# Designing a nanobody against Mytilus profilin

The target is profilin from Mytilus: MATVGETPVSYDNSMDVSRIGNTSLQEECLLKLWNEYITESLIESTPCEIGIYEWKNNRTIVTTKKFKISAEELDHIKDGMECPNIVYRKGVTVDGYHYNVQVADGKYGIYARTLDKGCTVCKTFSMLIIATNGNGVKSSKCNEEIMKLGDYLQRLGL

The starting nanobody, numbered sequentially rather than by an antibody scheme: QVQLQESGGGLVQAGGSLRLSCATSTHLSSKYVVAWFRQAPGKEREFVAVLLWGSGSADYANSVKNRFTISRDNAKNTVYLQMNSLKPEDTAVYYCAATDLFKAGLSSEYWDNWGQGTQVTVSS

A model of the two together, with the target as the first chain:
């Protein structure tokens, strides 16, 4: 089991999620291709850092190289996805950076920002996508691309 | 729906080479992946190699890394598996499979388009 420099810890050996047997080596193959498609084909001109997690167990599906989030930060975001007042009141934090929530719809998305950085959260049926953009990148553009990815994953039943 | 047709299997001596082909019925979207799986008698299908159609980037199971190369010819809608330094343990029916990258997994149940398979037999 690969712990991708990440703080979310899942000890879930669920046969549904981790049914890949000796999966750590084989999962790296698909994680590499997911990362490449996301960074080079899908979000080519919009530099964002992205993490994608299974909703039910927080298992890491893919992260970009610089994306980091703690278990506490991830759980707070998940709470805010279901109860927006939590994140309207406290904002969200990713890798220690705090973002003020602009929109949280209580089901599919959180859009948050600081003065010059942004954070987009998108939930699909089974996944949670978290993206951050830094200076010099329009947060609305990052948000648009992430919501497109989320819509696409939902059309696939994910 | 994508239809897949494998070819190029056969009998080869240990240490030899073969190239398998997988022709696709349509031009694949850039987000599709094509993989090779193999199934030895009495065993489950096991992952061999995968290629992201849009970029041509590839990865491999450890057991074939540095001996096998997956590639594609975009104009011919064809994926190849070049198999070098073949061993008797590589004897299997080889299948190509295709699906959307985001649906893919390393187990065979994650793939919704399959060819009929081509036999590779490596004799000692």
């Amino acid at each position: 089991m690969a712990t991708v420099g990440e703080t979310p810890v899942s000890y879930d050996n669920s046969m549904d999620v981790s049914r890949i047997g000796n999966t750590s080596l084989q999962e790296e193959c698909l994680l590499k291709l997911w990362n490449e498609y996301i960074t080079e084909s899908l979000i080519e001109s919009t530099p964002c850092e992205i993490g994608i997690y299974e909703w039910k167990n927080n298992r890491t599906i893919v992260t970009t190289k610089k994306f980091k989030i703690s278990a506490e930060e991830l759980d707070h975001i998940k709470d805010g996805m279901e109860c927006p007042n939590i994140v309207y009141r406290k904002g969200v934090t990713v890798d220690g950076y705090h973002y003020n929530v602009q929109v949280a719809d209580g089901k599919y998305g959180i859009y948050a920002r600081t003065l010059d950085k942004g954070c987009t959260v998108c939930k699909t049926f089974s996944m949670l996508i978290i993206a951050t953009n830094g200076n010099g990148v329009k947060s609305s553009k990052c948000n648009e691309e992430i919501m497109k990815l989320g819509d696409y994953l939902q059309r696939l039943g994910l | 729906q994508v239809q897949l047709q494998e070819s190029g299997g056969g009998l080869v001596q240990a240490g030899g080479s073969l190239r398998l082909s997988c022709a696709t019925s349509t031009h694949l979207s850039s987000k599709y992946v094509v993989a090779w799986f193999r199934q030895a008698p009495g065993k489950e299908r096991e992952f061999v190699a995968v290629l992201l159609w849009g970029s041509g980037s590839a990865d491999y199971a450890n057991s074939v890394k540095n001996r096998f190369t997956i590639s594609r010819d975009n104009a011919k809608n064809t994926v190849y598996l070049q198999m070098n330094s073949l061993k008797p343990e590589d004897t299997a029916v080889y299948y190509c499979a295709a699906t959307d990258l985001f649906k893919a997994g390393l187990s065979s149940e994650y793939w919704d388009n399959w060819g009929q398979g081509t036999q590779v037999t490596v004799s000692s």

All structures and outcomes here are computed predictions, and none has been checked by experiment.

## 1. S57Y + L106I

The binder's Ser57, in CDR2, hydrogen-bonds to target Glu36, and its Leu106, in CDR3, rests on target Gln26 and Leu30. With both swapped, predicted binding is much weaker. The nanobody docks differently, with Tyr57 against target Lys32, Leu33 and Glu36, and Ile106 lacking a steady partner. Either swap could be responsible, so the starting sequence remains the template.

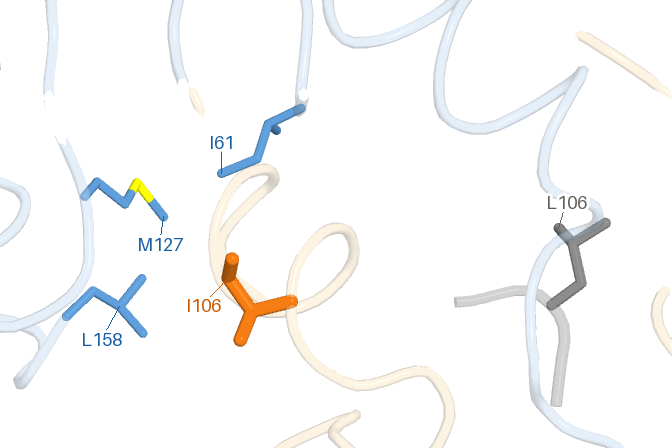
L106I near target Ile61, Met127 and Leu158, with the old binder laid onto the new pose (old side chain gray, new orange, target residues blue). Dashes in these pictures mark polar contacts in a single prediction; the text goes by what most predictions agree on, which may be fewer bonds.

## 2. K31P + L106I

Lys31, in the binder's CDR1, lies against target Tyr37 and Tyr152, while Leu106 meets target Gln26 and Leu30. This design is a poorer predicted binder. Pro31 keeps both tyrosines, but Ile106 reaches only Gln26, and binder Ser55 loses its hydrogen bond to target Glu36. These losses may explain the decline.

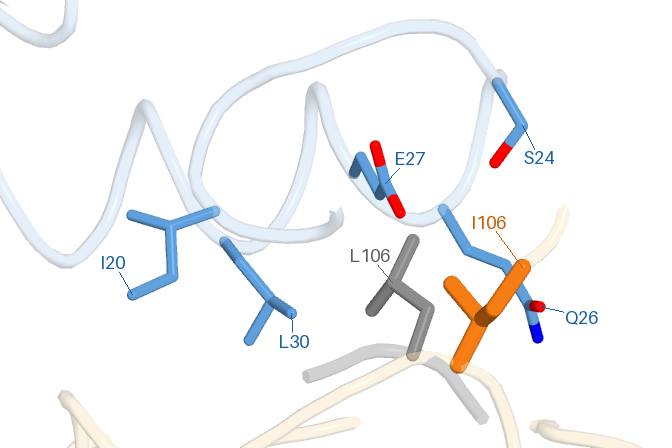
L106I beside target Gln26 and Leu30.

## 3. S55M + L101G + E109N

Binder Ser55 hydrogen-bonds to target Glu36, and binder Glu109 only grazes target Arg19. Leu101, in CDR3, nestles among target Leu33, Trp34 and Tyr37, its backbone hydrogen-bonding to Trp34. The swaps are expected to hurt badly, and no reliable pose emerges. Stripping a hydrophobic side chain down to glycine is a plausible cause, though it is not tested alone.

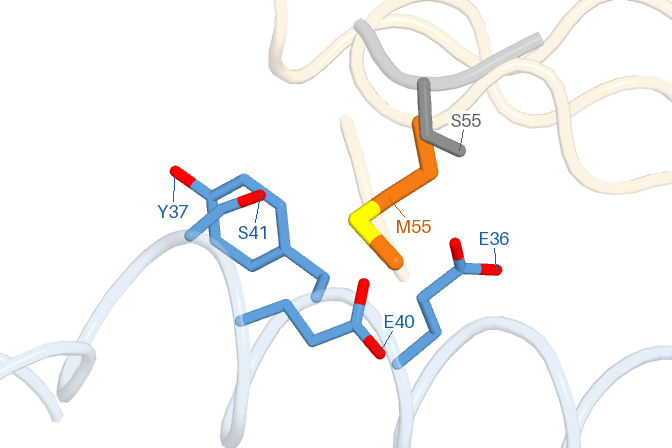
S55M near target Glu36 and Glu40, with the variant laid onto the template's pose.

## 4. S30L + S107M + E109W

These binder residues contribute little contact: Ser30 brushes target Tyr37, Ser107 has no steady partner, and Glu109 skims target Arg19. Replacing them is computed to be unfavorable.

Met107 reaches target Leu158, Trp109 covers target Val17, Glu27 and Leu30, and the binder's new Leu30 finds no lasting contact. The pose shifts, breaking the backbone hydrogen bond from binder Ala58 to target Lys32. The added hydrophobic contact apparently does not repay the rearrangement.

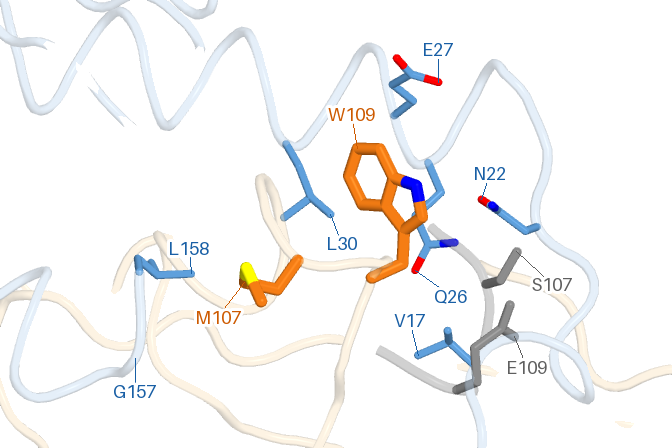
E109W and S107M with target Val17, Glu27, Leu30 and Leu158, the old binder laid onto the new pose.

## 5. S55H + G105L

Binder Ser55 bonds to target Glu36, and Gly105, in CDR3, scarcely meets target Leu30. Predicted binding is about the same, so the template stays. In a shifted pose, His55 hydrogen-bonds to target Glu40 and Leu105 sits on target Leu30, Leu31 and Trp34. Binder Ala58 loses its bond to target Lys32, and gains and losses may simply cancel.

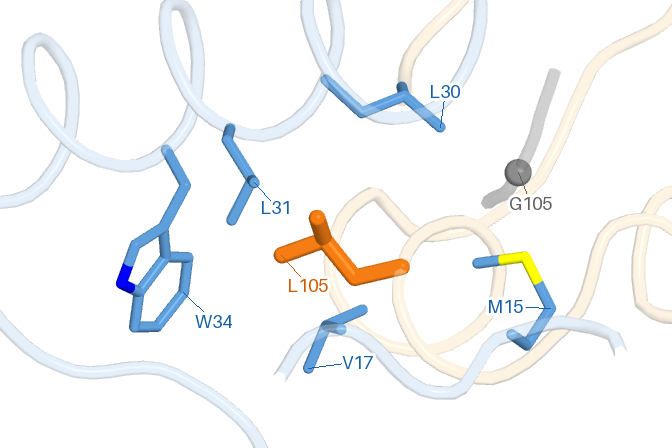
G105L among target Leu30, Leu31 and Trp34, with the old binder laid onto the new pose.

## 6. L52Y + L106G + Y110F

The binder's Leu52, in CDR2, leans on target Leu33 and Tyr37. Its Leu106 contacts target Gln26 and Leu30, and its Tyr110 is in marginal contact with target Asp16. The result is a far poorer predicted binder, with no dependable pose. Two contacting leucines change at once, one growing and one losing its side chain, and either could upset the fit.

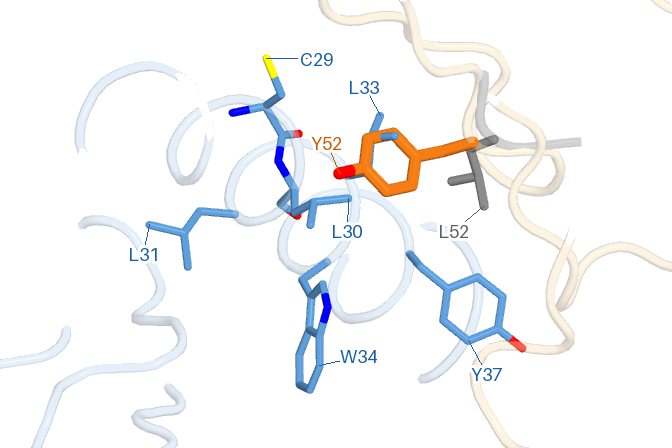
L52Y near target Leu33 and Tyr37, with the variant laid onto the template's pose.

## 7. K31P

Binder Lys31, which lies on target Tyr37 and Tyr152, is now swapped alone. The change is expected to hurt. Pro31 touches the same tyrosines and binder Ser30 gains contact with Tyr37, so the contacts do not explain the loss.

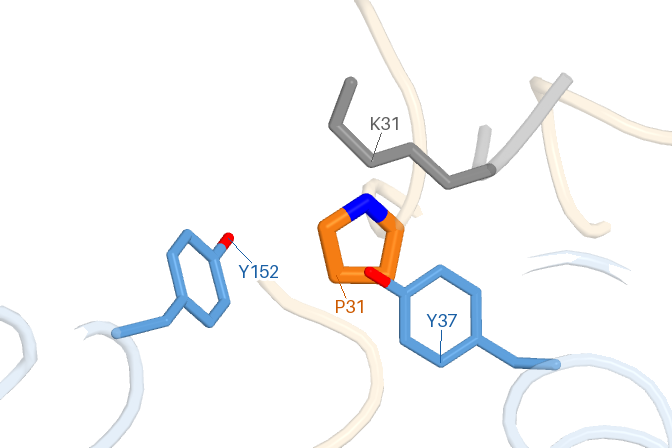
K31P against target Tyr37 and Tyr152.

## 8. K31P + S55E + G105L

In the binder, Lys31 touches target Tyr37 and Tyr152, Ser55 bonds to target Glu36, and Gly105 grazes target Leu30. Predicted binding is stronger, and this design becomes the template.

The pose shifts. Pro31 keeps its tyrosines, Leu105 settles on target Leu30 and Trp34, and Glu55 lies close to target Glu40 despite their like charges. Burying leucine on a hydrophobic patch may contribute, but design 5 had Leu105 without a gain. Since Pro31 alone was unfavorable, the benefit seems to depend on the combination.

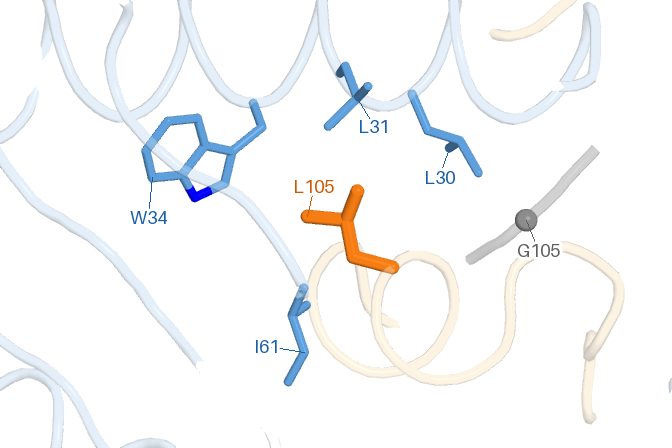
G105L beside target Leu30 and Trp34, with the old binder laid onto the new pose.

## 9. E55H

The template's Glu55 presses against target Glu40, acid beside acid. Histidine is computed to be favorable here and is carried forward. His55 still contacts Glu40, so relief of charge repulsion is the likely reason. This sequence differs from design 5 only by Pro31, suggesting that the proline's effect depends on the rest of the binder.

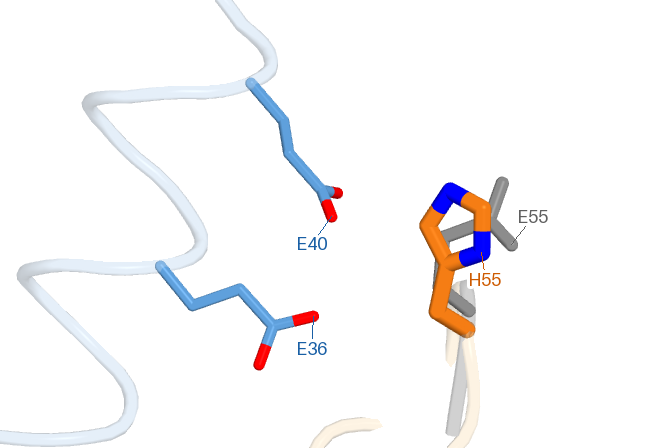
E55H near target Glu36 and Glu40.

## 10. D59I + L106I

Binder Asp59, in CDR2, touches target Cys29 and forms a salt bridge with target Lys32. In the current pose, binder Leu106 lies on target Glu54, Ile61 and Met127, with a backbone hydrogen bond to target Arg59. This pair is expected to hurt greatly.

Ile59 contacts target Cys29, Lys32 and Leu33 but cannot pair with a charge. Ile106 keeps the backbone bond and Met127, while trading Glu54 and Ile61 for target Leu158. The lost salt bridge and the altered packing may both count.

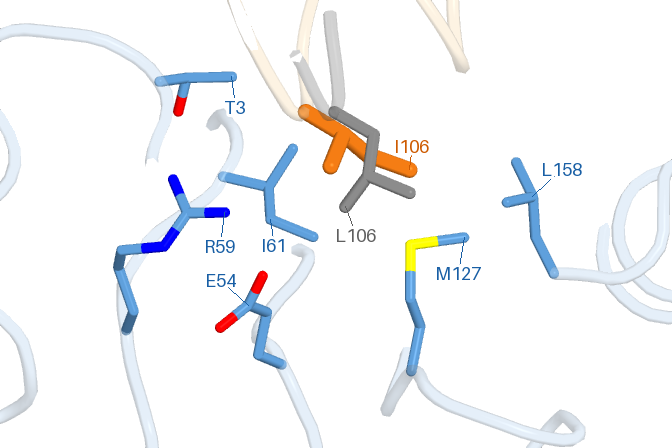
L106I among target Glu54, Arg59, Ile61, Met127 and Leu158.

## 11. L52A + L101V

Binder Leu52 covers target Leu33 and Tyr37, and binder Leu101 covers target Trp34 and Tyr37. Shortening both makes predicted binding much weaker, and the model finds no convincing pose. The smaller side chains probably leave this hydrophobic helical surface poorly filled.

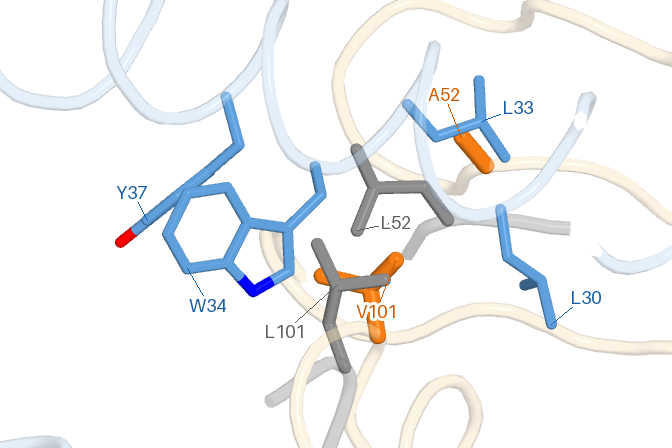
L101V and L52A with target Leu33, Trp34 and Tyr37.

## 12. L106I

Binder Leu106 contacts target Glu54, Ile61 and Met127, and its backbone bonds to target Arg59. Swapping it alone gives a poorer predicted binder. Ile106 retains all but Glu54 and picks up target Leu158, which binder Lys103 loses. Isoleucine branches closer to the backbone than leucine, so shape probably matters here. The decline is smaller than in design 10, suggesting that D59I carried its own cost.

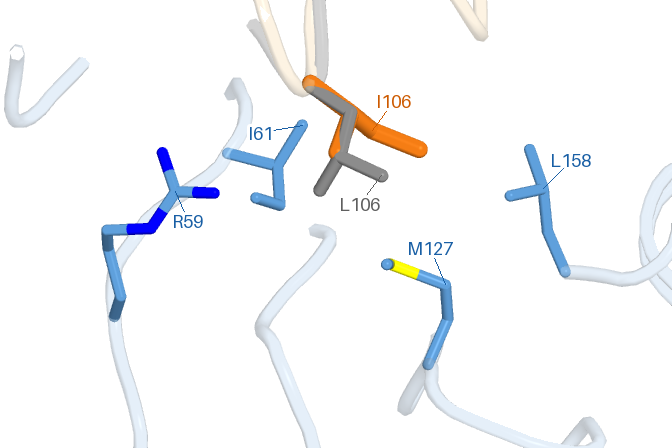
L106I with target Arg59, Ile61, Met127 and Leu158, the old binder laid onto the new pose.

## 13. S30R + L52F + D100S

Binder Ser30 just reaches target Tyr37, and binder Leu52 rests on target Leu33 and Tyr37. Asp100, in CDR3, hydrogen-bonds to target Tyr152 and touches target Leu156. The combination is computed to be strongly unfavorable, with no trustworthy pose. A ring at position 52 may fit badly, or serine may fail to replace the carboxylate's hydrogen bond.

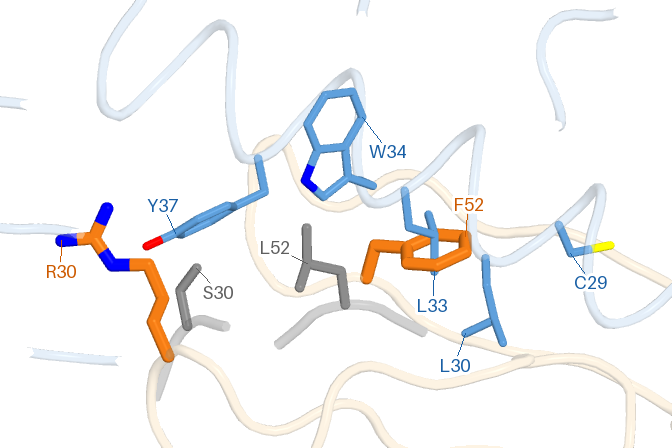
L52F and S30R near target Leu33 and Tyr37, with the variant laid onto the template's pose.

## 14. P31S + V33L

In CDR1, Pro31 sits on target Tyr37 and Tyr152, while Val33 hardly reaches target Leu30 and Leu33. The new design is a better predicted binder and becomes the template.

Ser31 keeps Tyr37 and hydrogen-bonds to Tyr152, as binder Ser29 now does too. The binder's longer Leu33 meets the target's Leu33. Polar partners for the tyrosine hydroxyl and fuller hydrophobic packing could both help, but neither swap is isolated.

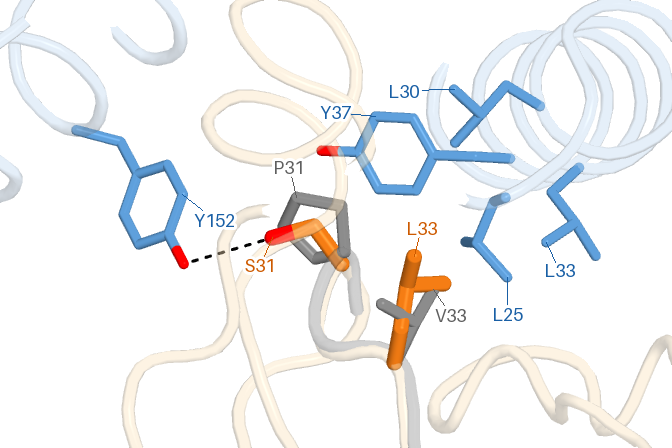
P31S and V33L with target Leu33, Tyr37 and Tyr152, the old binder laid onto the new pose.

## 15. L52Y + F102Y + S108A

Binder Leu52 contacts target Leu33, Glu36 and Tyr37. In CDR3, Phe102 is surrounded by target Trp34, Tyr37, Ile52, Leu149 and Leu153, and Ser108 makes a backbone-to-backbone hydrogen bond with target Leu25. Predicted binding is far weaker, so the template is kept.

Tyr52 holds only Tyr37, Tyr102 bonds to Trp34 but loses Ile52, and Ala108 no longer bonds to Leu25. The binder's Ala58 and Asp59 also lose their hydrogen bond and salt bridge to target Lys32. Placing a hydroxyl in the hydrophobic pocket may be costly, but the damage is spread across several sites.

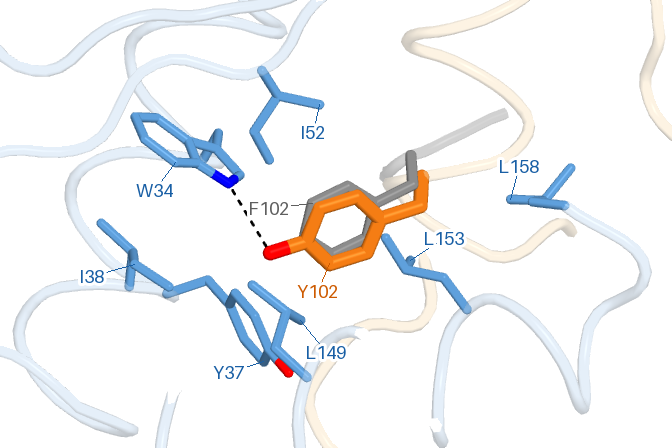
F102Y among target Trp34, Tyr37, Ile52, Leu149 and Leu153.

## What this target wants from a binder

Design 14 is the best overall, carrying K31S + V33L + S55H + G105L relative to the start. It is a far better predicted binder, with a confidently modelled interface.

Its sequence: QVQLQESGGGLVQAGGSLRLSCATSTHLSSSYLVAWFRQAPGKEREFVAVLLWGHGSADYANSVKNRFTISRDNAKNTVYLQMNSLKPEDTAVYYCAATDLFKALLSSEYWDNWGQGTQVTVSS

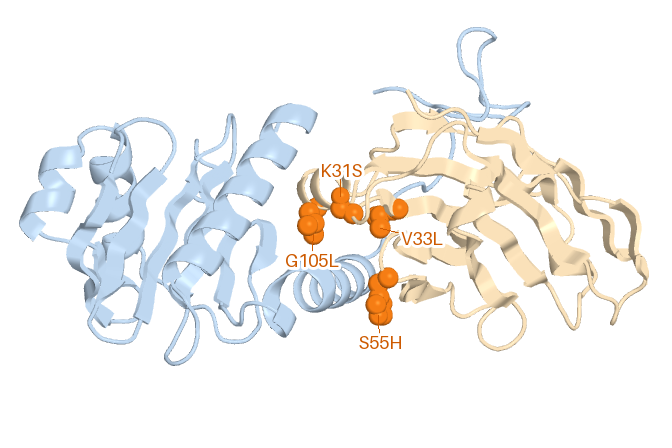
The whole final complex, with the target pale blue, the binder pale orange and side chains that differ from the start as orange spheres.

The predictions favor a hydrophobic core. Binder Leu33, Leu52 and Leu101 cover the target helix bearing Leu33, Trp34 and Tyr37, and binder Phe102 reaches into the pocket lined by target Ile52, Leu149 and Leu153. Further along CDR3, Leu105 ends up on target Val62, and Leu106, preferred to isoleucine, lies on target Ile61, Met127 and Leu158.

Around this core, the predictions favor matched polar groups. Binder Ser29, Ser31 and Asp100 hydrogen-bond to target Tyr152, binder Asp59 pairs with target Lys32, and binder Ser108 bonds to the backbone of target Leu25. Facing target Glu40, histidine suits binder position 55 better than glutamate.

They disfavor an acid beside target Glu40 and isoleucine at binder position 106. Every design that resized binder Leu52 or shortened Leu101 also had much weaker predicted binding, although always with other swaps present, so both leucines are best kept.